Substitutions in a minibinder against a putative bacterial O-methyltransferase

The starting design was a helical minibinder of 65 residues, modelled with three helices set against a putative O-methyltransferase from bacteria. Every structure and effect described here was computed by prediction, and none was measured.

Target sequence: MADMTMLSDALTTYIHDHTTPEPDLFEQLRVETHAKLENPQMQVGRVEGRFLELMVKVTGARRVLEVGTFSGYSSLAMAAGLPEDGKLITCDIDPVATEIAQRYWDRSPWGHKIELRLGQAEDTLRALNGAGERFDLVFLDADKGGYVGYFELALEMLPVGGVILADNTLWSGRVLDPKSDSDRAIVRFNDHVKNEPRVEQVLLSVRDGIMFCRKLS

Starting design: SKILLRLYKFVSENESQREAFKLIRKFGERLGFEDLRELDRNITEENLDDIIKLYMEFKREKERQ

Predicted starting complex, target first:
Amino acid sequence: MADMTMLSDALTTYIHDHTTPEPDLFEQLRVETHAKLENPQMQVGRVEGRFLELMVKVTGARRVLEVGTFSGYSSLAMAAGLPEDGKLITCDIDPVATEIAQRYWDRSPWGHKIELRLGQAEDTLRALNGAGERFDLVFLDADKGGYVGYFELALEMLPVGGVILADNTLWSGRVLDPKSDSDRAIVRFNDHVKNEPRVEQVLLSVRDGIMFCRKLS
Amino acid sequence: SKILLRLYKFVSENESQREAFKLIRKFGERLGFEDLRELDRNITEENLDDIIKLYMEFKREKERQ
Repeated sequence: MADMTMLSDALTTYIHDHTTPEPDLFEQLRVETHAKLENPQMQVGRVEGRFLELMVKVTGARRVLEVGTFSGYSSLAMAAGLPEDGKLITCDIDPVATEIAQRYWDRSPWGHKIELRLGQAEDTLRALNGAGERFDLVFLDADKGGYVGYFELALEMLPVGGVILADNTLWSGRVLDPKSDSDRAIVRFNDHVKNEPRVEQVLLSVRDGIMFCRKLS
Repeated sequence: SKILLRLYKFVSENESQREAFKLIRKFGERLGFEDLRELDRNITEENLDDIIKLYMEFKREKERQ
């Protein structure tokens, strides 16, 4: 039985060919990420990037929170979907990757909407929540061991109808036979969401799995 | 790394985040490193105090120019 995350090369190409092209700046960022950073595969791909932009547009999100910046591709993709007065706050602990992110945001038409917070994600999220910050859409793409905590903090900062998207929730199939701490953390997160009555969700087979949650209460 | 983040936070006490990135990049170049990745690989808990001293000398030279 074929799984969408196990697509043939031909179907993968077909999907790419039928997805809106992105500005050249995104490809330039991808090239520098691969040239200069360890684990460049952590950068989301074009299909997921266009999906994230569309989610911002479709939800009408004006304020977005991203947990896990890396080299800033997904930040830029989501910022491209924001209205003129929209804002994206993104957080990460890594100054190396995020220095690249800042340079590319500065070169883009949307970077003025992006604010980077360097520090531990949990500390950043608690500070935002304590300051009364609220968001319409939250994207989780950071350390897997923190996902449950980030999800709980995100729910406090979202209204009813707000959205959480969590990346890597199929985890290259390792969710079926978890062995590492990260493998088990993703399984715990997926089970946590399944048992959370405040959300409705679909686990999407986009790239490495996106848990798409909508807040009910 | 955690150590580079500590240097970044020290620099950003008196600079915008964007300016802190620029200063640290130029400082790393002064030390002979190609980029922030190479600086990150060479900064450690043991040498952080010495690196901070070198940064303060670098900053003073910039201010005299």

On the binder's first helix, Leu4 and Leu5 lay against target Pro95, and Tyr8 against the strand residue Leu118. On the second, Gln17 touched target Leu116 and hydrogen-bonded to its backbone, while Phe21 spanned target Pro95, Thr98, Glu99, Gln102, Leu116 and Leu118. Binder Arg18 and Arg25 formed salt bridges with target Asp106 and Glu99. On the third helix, Leu36, Arg37, Asp40 and Arg41 met target Glu99, Lys36, Val96 and Glu38, respectively. Each mutant was built on the best design so far, the incumbent, and compared with it.

Grafting Y8M onto the starting design improved its predicted grip on the target. Where tyrosine had met only target Leu118, methionine reached Pro95 as well, suggesting that a flexible, nonpolar chain fitted better between the two. Although the salt bridge from binder Arg41 and a hydrogen bond from Arg37 disappeared, this mutant became the incumbent.

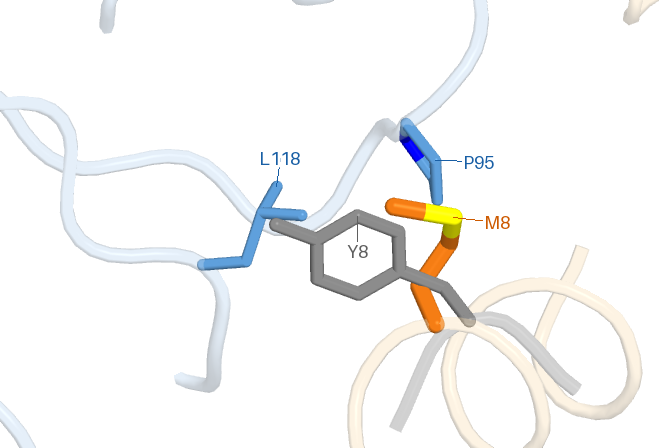
Y8M beside target Pro95 and Leu118, with the old side chain gray, the new one orange and target residues blue. Each close-up shows one of several predicted models, with close polar atoms joined by dashes; some don't hold up in repeat predictions, and the text doesn't count them.

When the binder carried Q17E/R18E/F21R, its predicted affinity fell sharply. No reliable pose emerged, so any explanation rests on the old contacts. Binder Glu18 would have faced the like-charged target Asp106, and Arg21 would have brought charge into a partly hydrophobic site.

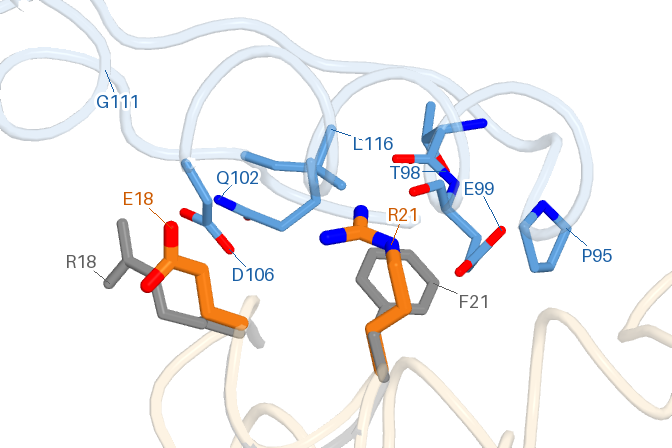
F21R and R18E laid onto the earlier pose, near target Pro95, Glu99, Gln102, Asp106 and Leu116.

The F21L mutant was judged detrimental in the prediction. Leucine kept target Glu99 and Gln102 but lost Pro95, Thr98 and Leu116, probably because it covered less surface than the ring. The incumbent stayed.

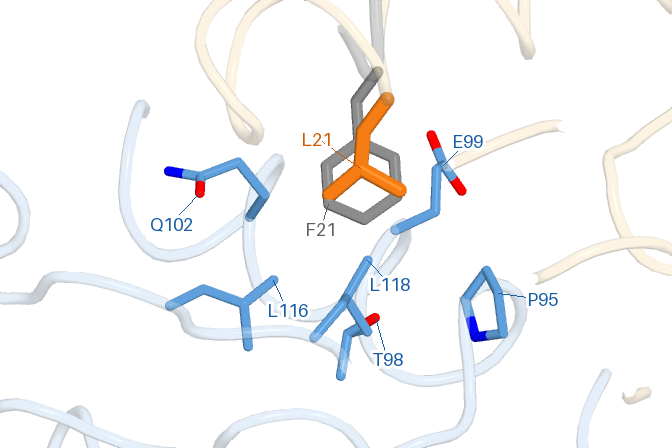
F21L among target Pro95, Thr98, Glu99, Gln102, Leu116 and Leu118.

Q17V/F21L was predicted to make the binder hold the target better. Binder Val17 kept glutamine's contacts with target Leu116 and Leu118, while Leu21 touched Pro95, Glu99 and Gln102. Since F21L alone had hurt, valine made the difference in this pairing, perhaps because a nonpolar side chain suited the two strand leucines. Both substitutions were carried forward.

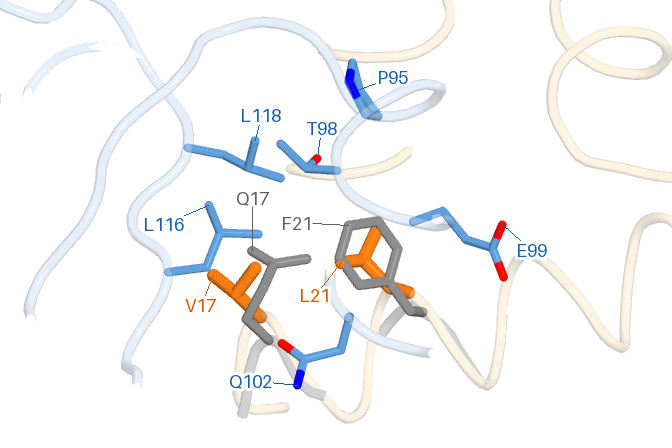
Q17V and F21L with target Pro95, Glu99, Gln102, Leu116 and Leu118.

With S12E/I24V/R30K in place, the binder was expected to bind better. None of the replaced residues had made a lasting target contact, and of the new ones only Glu12 grazed target Leu118. Binder Lys9, however, gained a hydrogen bond to the Leu118 backbone. That bond may explain the gain, though no single substitution could be credited. All three joined the incumbent.

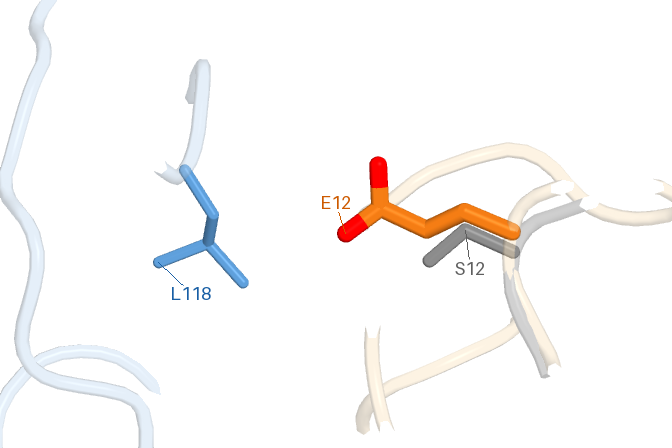
S12E beside target Leu118.

Once the binder acquired R25Y, the modelled complex was about as stable as before. Arginine had paired with target Glu99 but also sat near the positive Lys36 and Arg103, whereas tyrosine simply rested on Glu99. Lost attraction and relieved repulsion may have cancelled out. The incumbent kept Arg25.

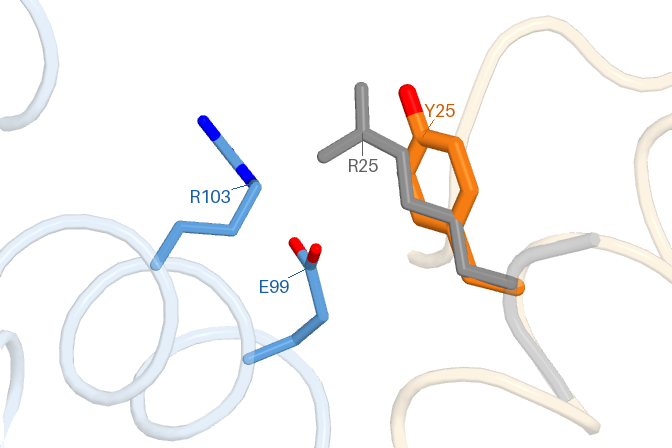
R25Y with target Glu99 and Arg103.

Adding L5V/R18F/R25I to the incumbent greatly loosened its predicted grip, and the mutant could not be placed with confidence. It lacked the arginines that had paired with target Asp106 and Glu99, and had a shorter side chain at a Pro95 contact. Because R25Y had given up the Glu99 bridge harmlessly, that loss alone seemed an unlikely cause.

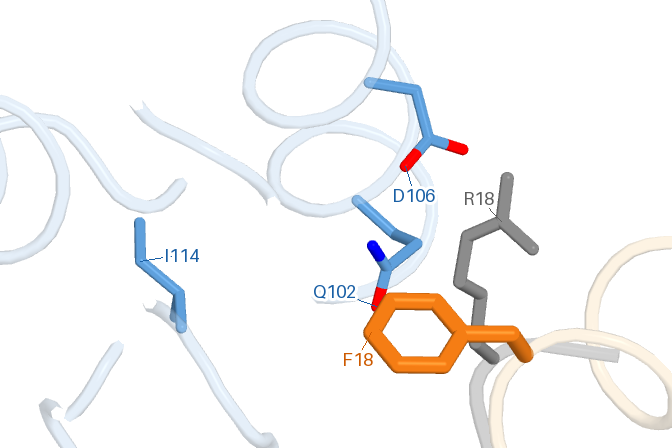
R18F laid onto the earlier pose, near target Gln102, Asp106 and Ile114.

When the binder carried L4E/L21I/L36K, its computed affinity dropped steeply, with no dependable pose. The three leucines had together covered target Pro95, Val96, Glu99 and Gln102. Two new charges and a differently branched side chain plausibly spoiled that packing, but their effects could not be separated.

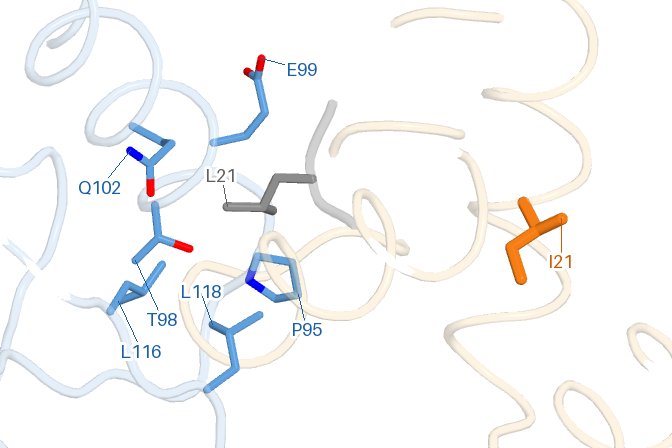
L21I laid onto the earlier pose, among target Pro95, Thr98, Glu99, Gln102, Leu116 and Leu118.

For K26E/K30R, the computed verdict was inconsequential. Neither binder position held a steady target contact before or after, which probably explains the tolerance. Binder Arg25 no longer lay close to target Lys36, without evident benefit, and the incumbent stood.

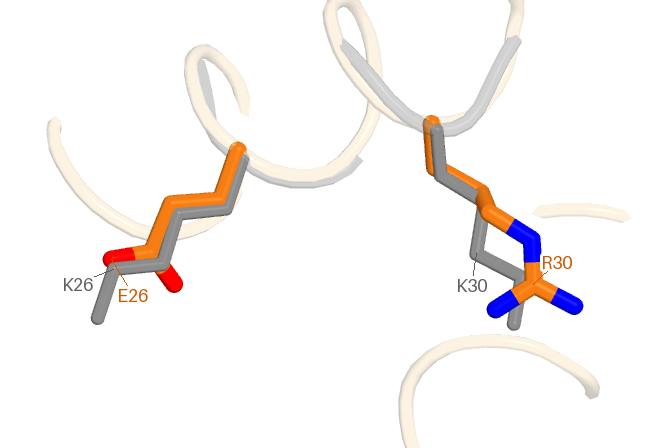
K26E and K30R, with no target residue near enough to be drawn.

D35Q made the design bind far worse in the prediction, leaving its placement uncertain. Binder Asp35, in a loop, had only brushed target Lys36, so the contacts did not explain so large an effect. Its charge may have complemented the lysine, or it may have steadied the loop.

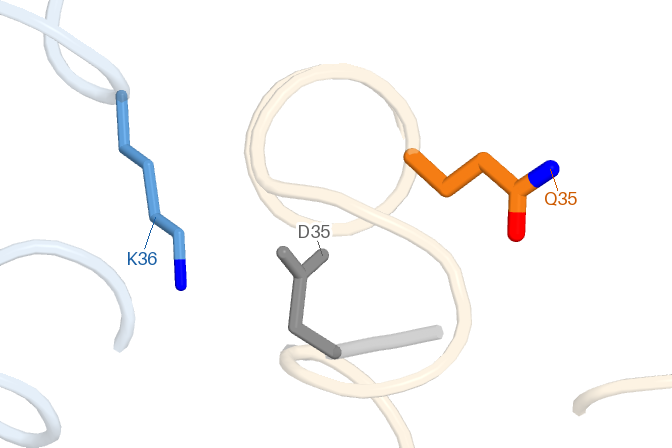
D35Q laid onto the earlier pose, beside target Lys36.

With M8Y in place, the binder was expected to bind worse. The restored tyrosine touched target Pro95 and Leu118 just as methionine had, but binder Leu5 lost Pro95, and Arg37 lost Val96 while gaining a hydrogen bond to the target's Lys36 backbone. The rigid ring perhaps disturbed how the other side chains settled. Met8 was retained.

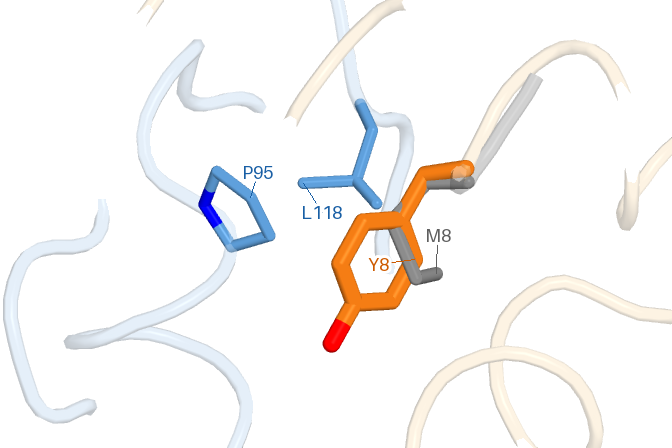
M8Y with target Pro95 and Leu118.

After the binder acquired E12M/L21H/R37Y, the modelled complex was less stable. Binder Met12 leaned on target Leu118, and Tyr37 kept Val96 while exchanging Lys36 for a hydrogen bond to Glu38. Binder His21 bonded to the target's Pro95 backbone and touched Thr98 and Glu99, but lost Gln102. The new hydrogen bonds may not have repaid the cost of burying polar groups, and the mutant was set aside.

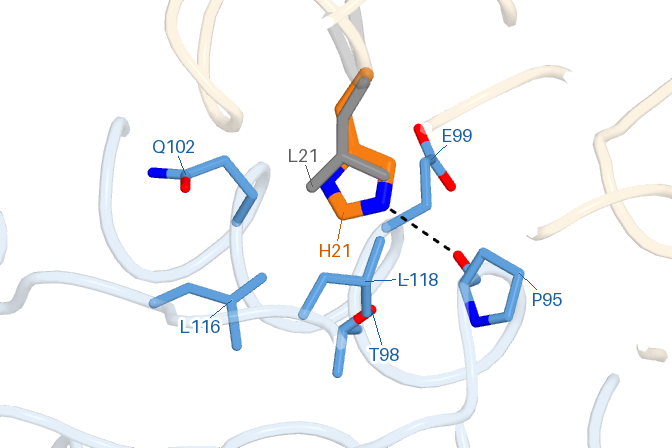
L21H among target Pro95, Thr98, Glu99, Gln102, Leu116 and Leu118.

Grafting K9E/L36M/D40S onto the incumbent weakened its predicted grip severely. All three positions left the target, giving up the bond to the Leu118 backbone and the packing on Val96 and Glu99. The pose shifted, and binder Leu5, Met8 and Leu21 also lost contacts, suggesting that one or more of the replaced residues had helped to seat the binder.

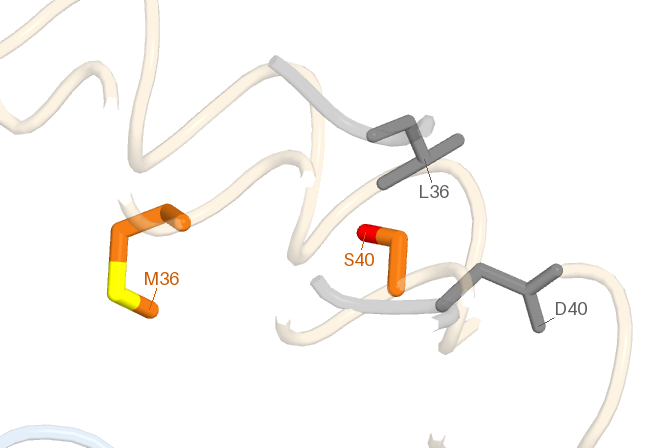
L36M and D40S, with the old binder laid onto the new pose and no target residue near enough to be drawn.

When the binder carried L5R/K9Q/E12D, its expected affinity fell far below the incumbent's. Binder Arg5 reached target Ile93 as well as Pro95, but Gln9 and Asp12 made no lasting contact. Binder Met8 and Leu21 also parted from target Leu118 and Gln102, respectively. A weaker hold on the target strand probably outweighed the added contact.

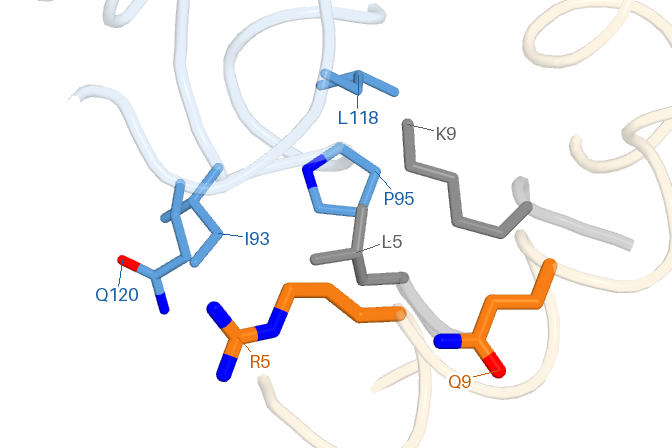
L5R and K9Q with target Ile93, Pro95, Leu118 and Gln120.

The M8A/R37Q mutant was computed to be strongly detrimental. Alanine lost methionine's contacts with target Pro95 and Leu118, and glutamine lost arginine's with Lys36 and Val96. The binder moved, and its Leu21 left target Gln102. Shortening side chains on two helices at once likely removed too much support.

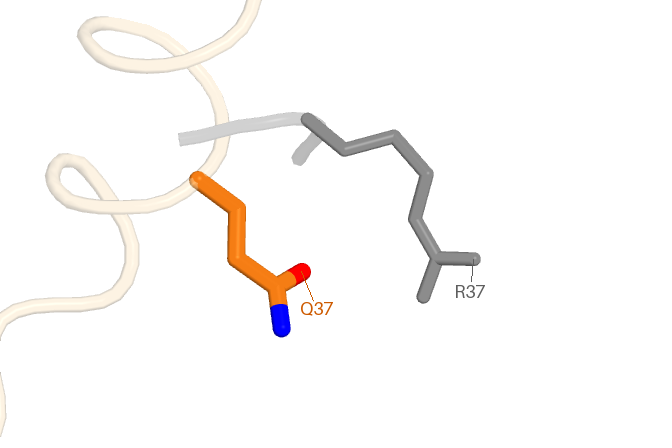
R37Q, with the old binder laid onto the new pose and no target residue near enough to be drawn.

The best design overall carried Y8M/S12E/Q17V/F21L/I24V/R30K. It had a confidently modelled interface and was predicted to bind far better than the starting design.

Final design: SKILLRLMKFVEENESVREALKLVRKFGEKLGFEDLRELDRNITEENLDDIIKLYMEFKREKERQ

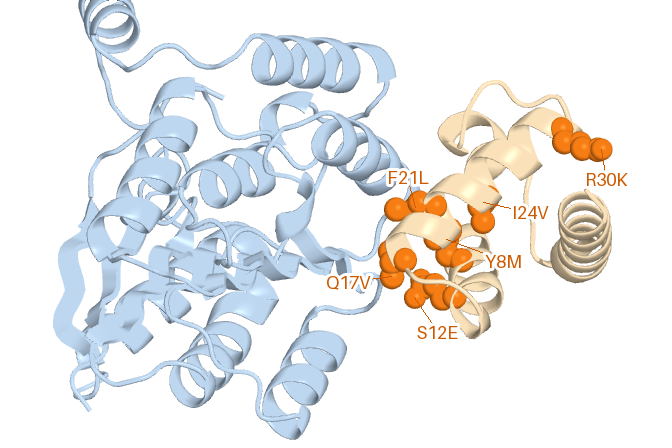
The final complex, with the target pale blue, the binder pale orange and side chains that differ from the start as orange spheres.

The predictions favored a binder that laid nonpolar side chains over target Pro95, Val96, Leu116 and Leu118. That meant leucines at binder positions 4, 5 and 36, methionine rather than tyrosine at 8, and valine at 17 alongside leucine at 21. Around this patch, the favored design had Lys9 bonded to the target's Leu118 backbone, Arg18 paired with Asp106, and Arg37 and Asp40 resting on Val96, although these were only tested in combinations. Binder position 35 preferred aspartate to glutamine, while 25, 26 and 30 tolerated some change. The predictions disfavored combinations that put charged or polar groups into the nonpolar patch, replaced binder Lys9 or Arg18, or shortened Met8 and Arg37.